The target was a bacterial protein of the YcbK family, possibly a single domain of it.

Target sequence: MTNQTNWRWPDFSRVEMSCRHCEQAYHWPAFMDALQAARDQIGRPFHILSAHRCSLHNARVGGASRSQHLRLAVDIALRDHDPGALYMSLSEAGFTGFGFYTTFIHADMGPVRQWFGTRKARTLWQQD

Starting antibody Fv: VH: EVQLVESGGGLVQPGGSLRLSCAASGFDVLDHEIHWVRQAPGKGLEWVARINAFLVLKRYADSVKGRFTISADTSKNTAYLQMNSLRAEDTAVYYCAKQQKYGADGSIDVWGQGTLVTVSS VL: DIQMTQSPSSLSASVGDRVTITCRASQDISSSFRKLLAWYQQKPGKAPKLLIYWASNLASGVPSRFSGSGSGTDFTLTISSLQPEDFATYYCQQTTLFTITFGQGTKVEIK

Folding the sequences together gives this model.
Amino acid sequence: MTNQTNWRWPDFSRVEMSCRHCEQAYHWPAFMDALQAARDQIGRPFHILSAHRCSLHNARVGGASRSQHLRLAVDIALRDHDPGALYMSLSEAGFTGFGFYTTFIHADMGPVRQWFGTRKARTLWQQD
Amino acid sequence: EVQLVESGGGLVQPGGSLRLSCAASGFDVLDHEIHWVRQAPGKGLEWVARINAFLVLKRYADSVKGRFTISADTSKNTAYLQMNSLRAEDTAVYYCAKQQKYGADGSIDVWGQGTLVTVSS
Amino acid sequence: DIQMTQSPSSLSASVGDRVTITCRASQDISSSFRKLLAWYQQKPGKAPKLLIYWASNLASGVPSRFSGSGSGTDFTLTISSLQPEDFATYYCQQTTLFTITFGQGTKVEIK
Repeated sequence: MTNQTNWRWPDFSRVEMSCRHCEQAYHWPAFMDALQAARDQIGRPFHILSAHRCSLHNARVGGASRSQHLRLAVDIALRDHDPGALYMSLSEAGFTGFGFYTTFIHADMGPVRQWFGTRKARTLWQQD
Repeated sequence: EVQLVESGGGLVQPGGSLRLSCAASGFDVLDHEIHWVRQAPGKGLEWVARINAFLVLKRYADSVKGRFTISADTSKNTAYLQMNSLRAEDTAVYYCAKQQKYGADGSIDVWGQGTLVTVSS
Repeated sequence: DIQMTQSPSSLSASVGDRVTITCRASQDISSSFRKLLAWYQQKPGKAPKLLIYWASNLASGVPSRFSGSGSGTDFTLTISSLQPEDFATYYCQQTTLFTITFGQGTKVEIK
């Protein structure tokens, strides 16, 4: 196995960023630099619900065939966060694609775009 | 072509209210953050407020919190600044401004020409 | 709030001179990934114009004589060969989490 020993992101583990089915990681230092920067800015731990997904795992969980999780994306739990602050920390760090869900935020570095996962998510995110 | 046109400035007495409008063209206010930035005569730039219309996410400078309200009407592609309890120190040219989209935070690539607000008895 | 201090407050220079303007933040505004600093040019009676974003990225349509550098608390705007049209006031701007702060401005006068 190749030794990718230069893990320099102290608030994240290789395991939580890897596929839950096959345990493979997607090597993308610029993504991790941005994720660490967002975490540093907000000053609270991120709870990673999903990151890299291999093609089999992505299909099993109902992910789109061109999902950014097939490369690298993050689903970060909203629990213990101000949703607006979490979004702004990720946006300021350089993430470009955002999905707004009832219990988490999706962030990736694909095309500039944003969406609500459900009508309920829209209501919850647009409160205040 | 991307443009912002401010309107609604004028002369108002202290304690009064005024509503500024920012009509956008060439982009959708739903997709780009809008800022208000002001400049008192002979002074530098001061950020006032920002809105993300997609999330209805708003932020204000400490100097205006509780007195000013930023909003957007996406059907008219227009942002607004409602200014209440105006003070002499609020006298300034008010610019509306479009934030860059590509992950840049707070940098502003398009400015309007500004509208003058004068708060004087 | 983060305070941004520009230096000098004003300067006079001749066409062709190299001009350097500095901006100091009251606390570190760089992340390991992004330098959250922009520079603007403003001519009298006109709205500001973006020159530099992310400390060193040249905005569209801005002449290559403009450049930006720096990190942490200290940032610079450089004009490598001053032109008559560069007479203006220059502002730095930072962004942190929820707020935006401008420097007080540097007025560049051409002799």

The site combined a helical face, including target Y87, M88 and E92, with strand residues F100 and F116 and the C-terminal stretch from W125 onward. Numbering runs sequentially along each chain, without an antibody scheme. Every structure and outcome here was a model's prediction, and none was measured in a lab. Each variant was compared with the template, meaning the leading design at that point, beginning with the starting Fv.

## Variant 1: heavy L57F

Heavy L57F gave a poorer predicted binder. In CDR-H2, the leucine lay against target G84 and M88, and phenylalanine reached the same residues. The rigid ring found no new partner and may have fitted this helical surface less comfortably.

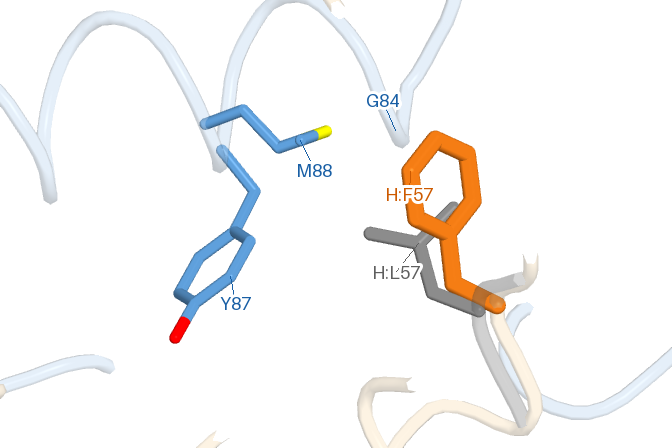
Heavy L57F beside target G84, Y87 and M88, with the old side chain in gray, the new one in orange and target residues in blue. In every panel, a dashed line is a polar contact in that particular model; only those that persist from model to model count as bonds in the text.

## Variant 2: light L36K

With light L36K, predicted binding stayed about level. This CDR-L1 leucine only grazed target E92, whereas lysine rested against it. A positive charge beside a glutamate looked attractive, but no salt bridge appeared, and the template kept leucine.

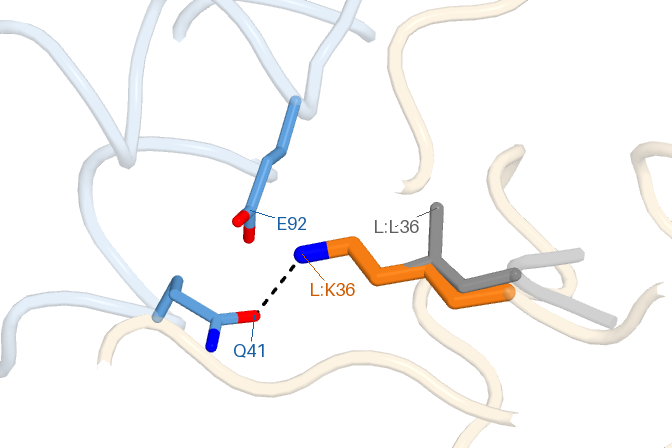
Light L36K with target Q41 and E92.

## Variant 3: light F33Y

Light F33Y made little difference to the prediction. The CDR-L1 phenylalanine sat on target A30, D33 and A34. Tyrosine hydrogen-bonded to the backbone of target R8 and lay against R8, W9, D33 and Q36. It seemed to trade one patch for another of similar value, and was not kept.

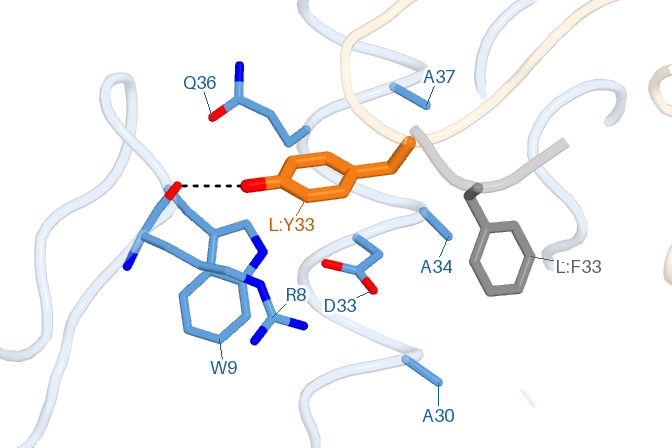
Light F33Y among target R8, W9, A30, D33, A34 and Q36.

## Variant 4: light S31A

Light S31A produced a better predicted binder and became the template. The CDR-L1 serine had only brushed target A37, and alanine made no consistent contact, but the antibody settled into a shifted position. Heavy R59 now met target M88, while heavy A104 touched target E92 and hydrogen-bonded through its backbone to S91.

In exchange, heavy R50 left target M88, and hydrogen bonds were lost from heavy N52 to target Y87 and from light R34 to the target A93 backbone. The benefit probably came from this reseating, though the contacts did not show why removing a hydroxyl caused it.

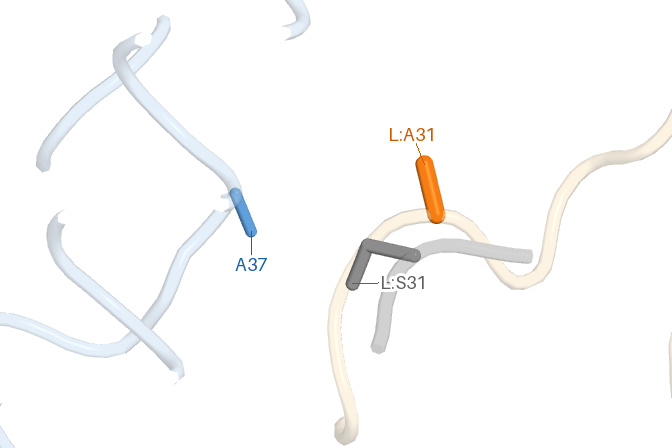
Light S31A near target A37.

## Variant 5: heavy L30W

Heavy L30W was neither a better nor a poorer predicted binder. Leucine in CDR-H1 hardly reached target Q114, while tryptophan extended to F116 and R122. Aromatic and arginine side chains are reasonable partners for an indole, but the added contact brought no clear advantage, so leucine stayed.

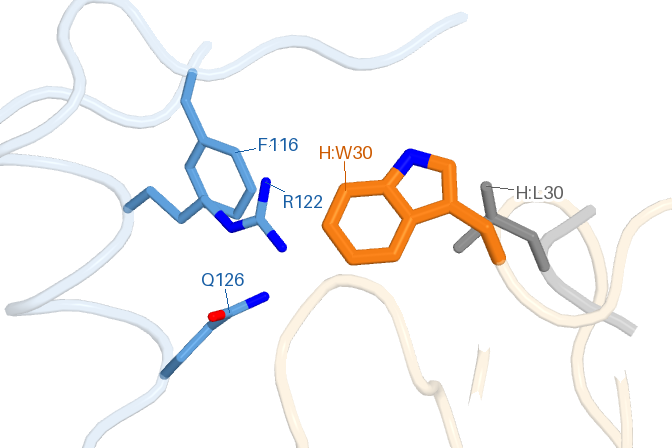
Heavy L30W with target F116, R122 and Q126.

## Variant 6: light F98L

A poorer predicted binder came from light F98L. The CDR-L3 ring had covered target Y87, M88 and S91, and leucine retained only M88. Heavy A104 also lost its hold on target S91 and E92.

Heavy R50 returned to target M88, heavy N52 to Y87 and heavy L57 to G84. That resembled a partial return to the starting arrangement, which may have undone the benefit of light S31A.

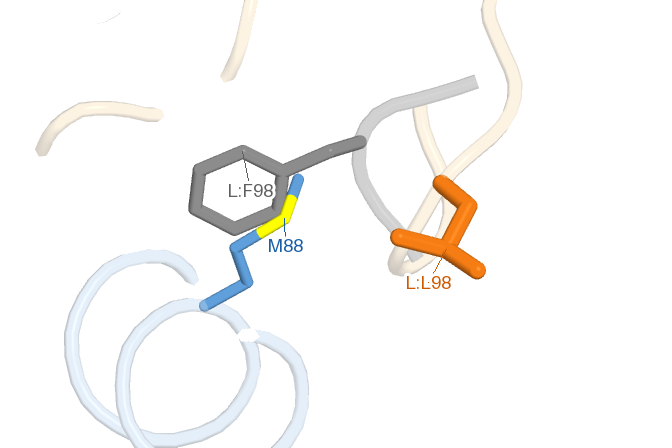
Light F98L beside target M88, with the old binder laid onto the new pose.

## Variant 7: light R34Y

Light R34Y was a far poorer predicted binder. The CDR-L1 arginine had only glancing contact with target S91, G94 and T96, and tyrosine was similarly loose near A34 and A93.

The antibody moved, however. Heavy Y102 lost its hydrogen bond and packing with target Q114, heavy L57 slipped from target Y87 to G84, and heavy K101 met target V112. The arginine may have helped set the docking orientation despite touching so little.

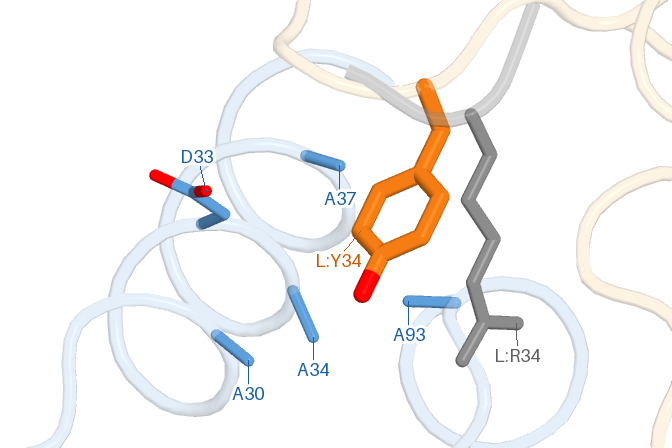
Light R34Y near target A34, A37 and A93, with the old binder laid onto the new pose.

## Variant 8: heavy L55Q

Heavy L55Q also yielded a far poorer predicted binder. This CDR-H2 leucine nestled among target Y87, F100, F116 and W125. Glutamine gave up all of them, showing only a backbone hydrogen bond to target Q126, and the antibody docked differently. An amide is costly to bury among aromatic rings without a polar partner, so the substitution probably removed a hydrophobic anchor.

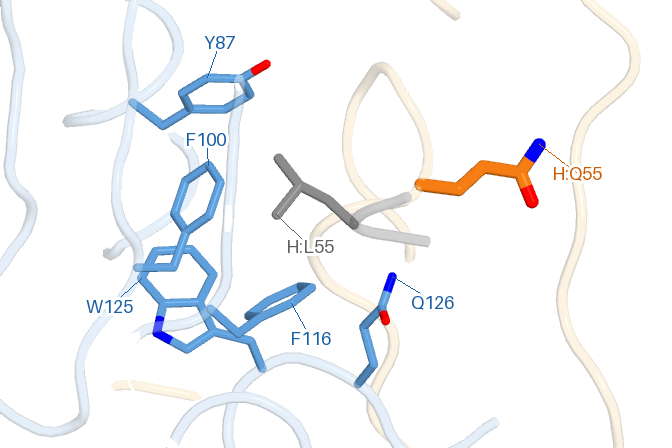
Heavy L55Q with target Y87, F100, F116, W125 and Q126.

## Variant 9: heavy V56N

Heavy V56N made a better predicted binder and was carried forward alongside light S31A. Valine in CDR-H2 had simply leaned on target Q126. Asparagine preserved that contact and added hydrogen bonds to the Q126 backbone and to D128. Elsewhere, light L97 picked up target S89.

The polar end of the target chain offered hydrogen-bond partners that a valine side chain could not use, which likely explained the gain. Neighboring heavy positions 55 and 56 thus favored opposite chemistry.

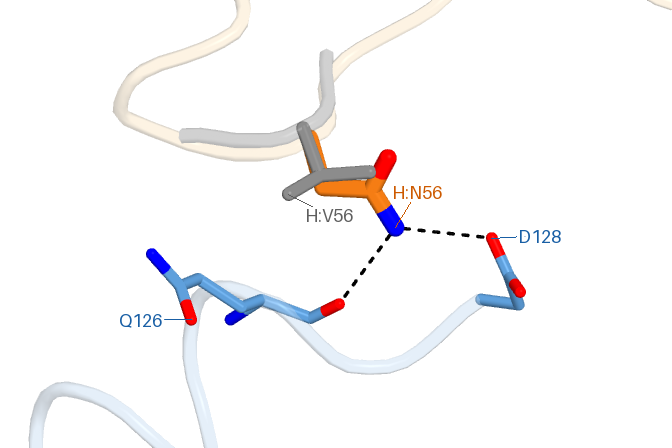
Heavy V56N beside target Q126 and D128.

## Variant 10: heavy D31L

Substituting heavy D31L left a poorer predicted binder. The CDR-H1 aspartate had no regular target partner, and leucine reached target Q114. Light R34 also regained its hydrogen bond to the target A93 backbone.

However, the salt bridge from heavy K58 to target D128 disappeared, as did the heavy A104 bond to target S91 and the heavy L57 contact with target Y87. Those distant losses apparently outweighed the gains.

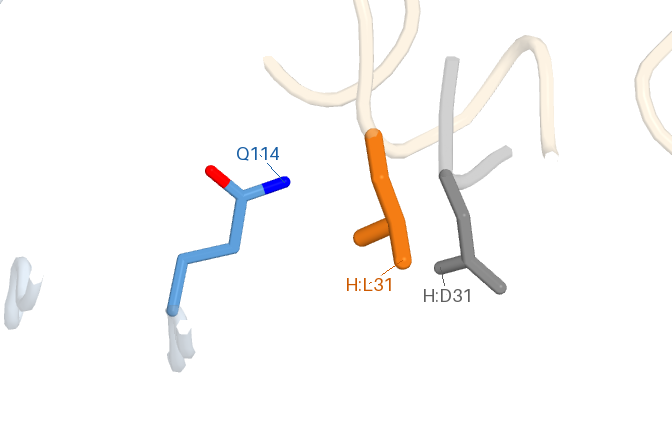
Heavy D31L next to target Q114.

## Variant 11: heavy K58Y

The heavy K58Y variant was a far poorer predicted binder. In CDR-H2, lysine formed a salt bridge with target D128, which tyrosine only skimmed. Light L97 also lost target S89. The acidic last residue of the target appeared to need a positive partner, a role that a neutral ring could not fill.

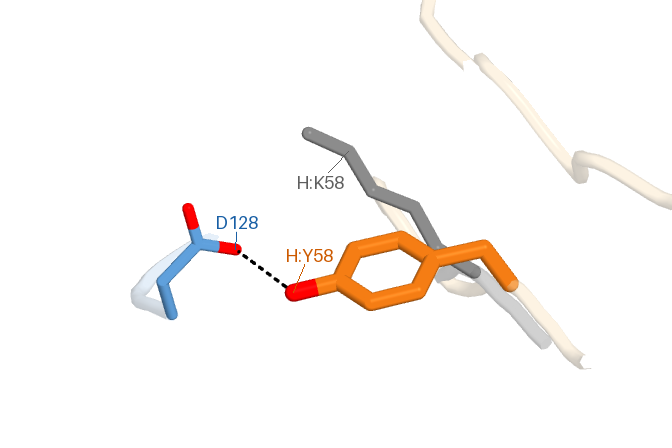
Heavy K58Y facing target D128.

## Variant 12: light F98L

Tried on the template that now included heavy V56N, light F98L again gave a poorer predicted binder. Phenylalanine touched target Y87, M88, S91 and E92, with a backbone hydrogen bond to E92, and leucine was left with M88 alone. Once more heavy R50 moved onto target M88 and heavy A104 lost its bond to S91, suggesting that leucine disturbed the seating along this helix.

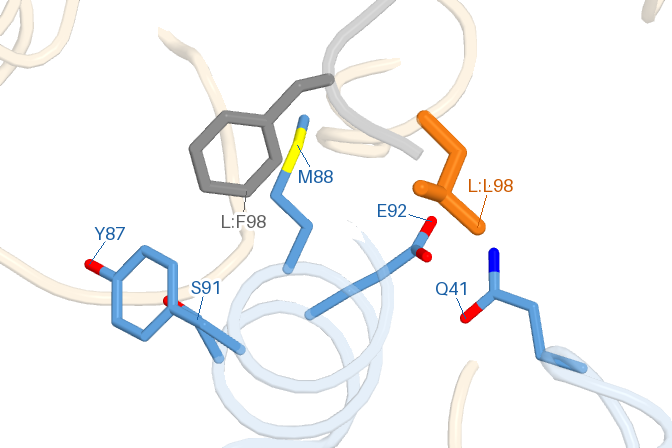
Light F98L with target Y87, M88, S91 and E92.

## Variant 13: light L97I

Light L97I, though conservative, was a poorer predicted binder. The CDR-L3 leucine lay on target Q41 and S89 and made a backbone hydrogen bond to E92. Isoleucine kept the packing and added target I42, but lost that bond.

Heavy A104 also released target S91, light R34 left G94, and heavy R50 met M88. Branching close to the main chain may have hindered the loop from presenting its backbone to the glutamate.

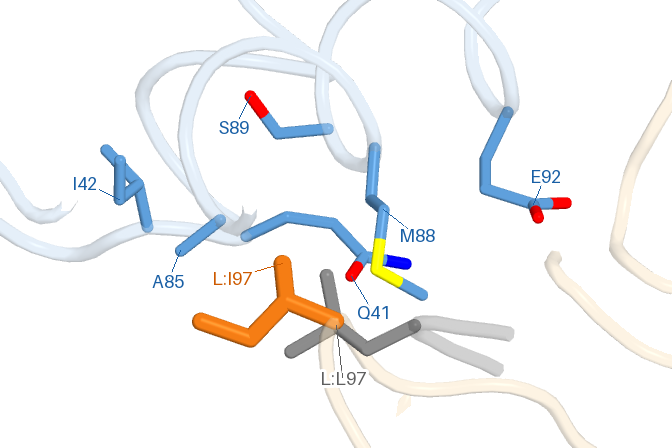
Light L97I among target Q41, I42, S89 and E92.

## Variant 14: light F98G

Light F98G gave a better predicted binder and joined the template. Glycine surrendered the ring's packing against target Y87, M88, S91 and E92, but preserved the backbone hydrogen bond to E92. Light S32 gained a hydrogen bond to the target E92 backbone and contact with A93, while light F33 left target A34.

Leucine's poor showing at this position therefore could not be put down simply to its smaller size. More plausibly, the backbone bond mattered, and glycine maintained it while giving CDR-L1 room to approach the helix.

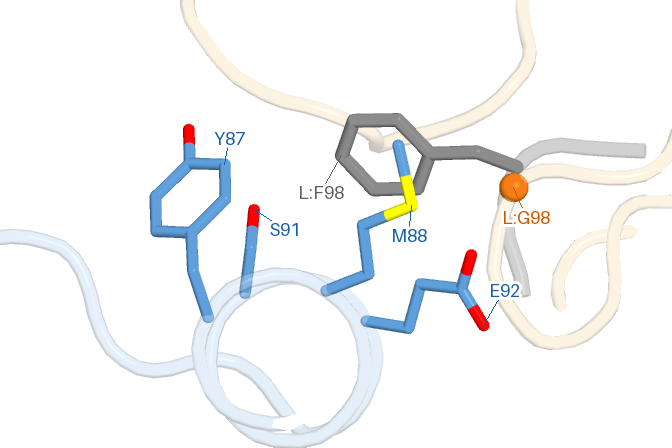
Light F98G beside target Y87, M88, S91 and E92.

## Variant 15: light F33Y

On the new template, light F33Y was again an essentially unchanged predicted binder. Phenylalanine now made only faint contact with target A93 and M109, whereas tyrosine settled on A30, A34 and A93. Heavy A104 gained target M88, but light S32 lost its hold on E92 and A93. The changes seemed to cancel, and phenylalanine remained.

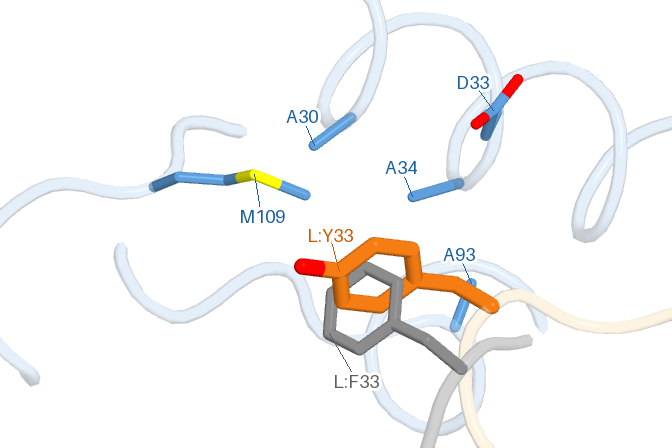
Light F33Y with target A30, A34, A93 and M109.

## Variant 16: light T96Y

Predicted binding held roughly steady with light T96Y. The CDR-L3 threonine sat at the fringe of target Q41 and E92, and the larger tyrosine lay properly against Q41. Heavy A104 gained target M88 while light S32 lost its packing with A93, apparently another even trade. The substitution was dropped.

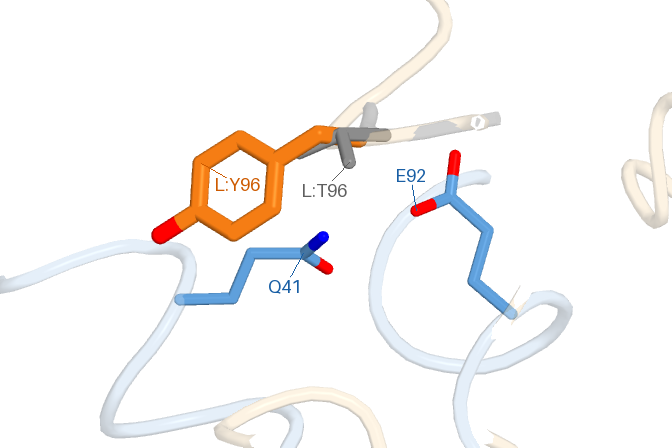
Light T96Y near target Q41 and E92.

## Variant 17: heavy G103N

Heavy G103N gave a comparable predicted binder and was not adopted. Glycine in CDR-H3 was marginally in contact with target Y87 and S91, as was asparagine with S91, G94 and F95, where its amide formed no hydrogen bond. Light F33 gained target A34, while heavy R59 left M88 and light S32 left E92 and A93. The contacts did not explain why these losses cost so little.

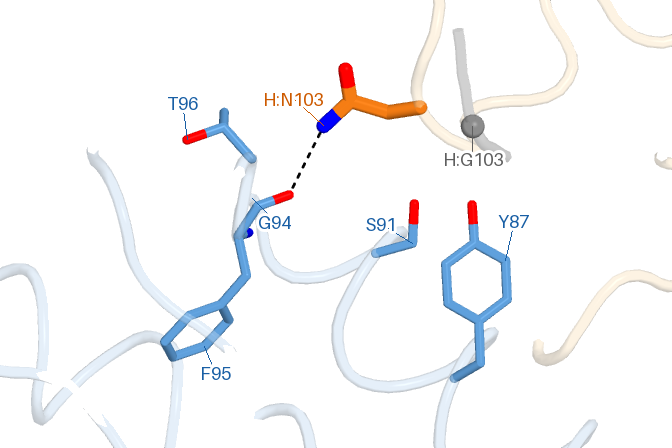
Heavy G103N among target Y87, S91, G94 and F95.

## The resulting design

The best design was variant 14, carrying light S31A, heavy V56N and light F98G. It was a far better predicted binder than the starting Fv, with a confidently modelled interface.

Final sequences: VH: EVQLVESGGGLVQPGGSLRLSCAASGFDVLDHEIHWVRQAPGKGLEWVARINAFLNLKRYADSVKGRFTISADTSKNTAYLQMNSLRAEDTAVYYCAKQQKYGADGSIDVWGQGTLVTVSS VL: DIQMTQSPSSLSASVGDRVTITCRASQDISASFRKLLAWYQQKPGKAPKLLIYWASNLASGVPSRFSGSGSGTDFTLTISSLQPEDFATYYCQQTTLGTITFGQGTKVEIK

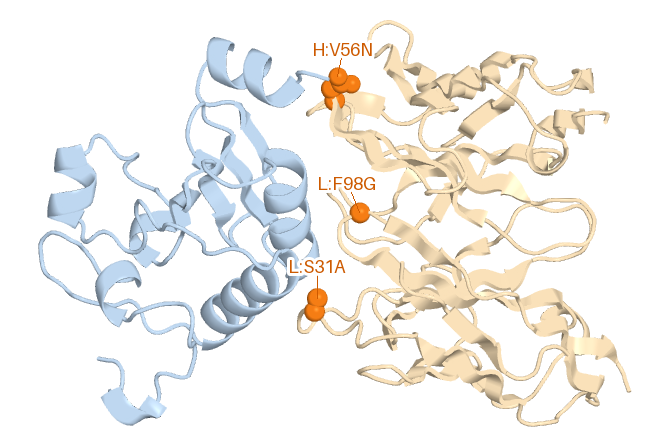
The whole final complex, with the target in pale blue, the binder in pale orange and side chains that differ from the start as orange spheres.

## What this target wanted

The predictions favored a CDR-H2 that was hydrophobic against the aromatic patch and polar toward the C-terminus. Heavy L55 sat among target Y87, F100, F116 and W125. Beside it, heavy F54, which was never varied, covered target F100 and Q114 through F116. Heavy 56 did better with an amide for target Q126 and D128, heavy 57 with leucine against G84, Y87 and M88, and heavy 58 with a positive charge for D128. Heavy R59, also untested, paired with target D82.

Along the helix, the predictions favored backbone hydrogen bonds over bulk. Heavy A104 bonded to target S91, light L97 and G98 to E92, and light S32 to the E92 and A93 backbone. Alanine at light 31 and glycine at light 98 both helped, probably by changing how the loops were seated.

The predictions argued most strongly against a polar residue at heavy 55 and against replacing heavy K58 or light R34 with tyrosine. They also disfavored a ring at heavy 57, leucine at heavy 31 or light 98, and beta branching at light 97. Larger side chains at heavy 30 and 103 or light 33 and 96, like lysine at light 36, offered no clear predicted benefit.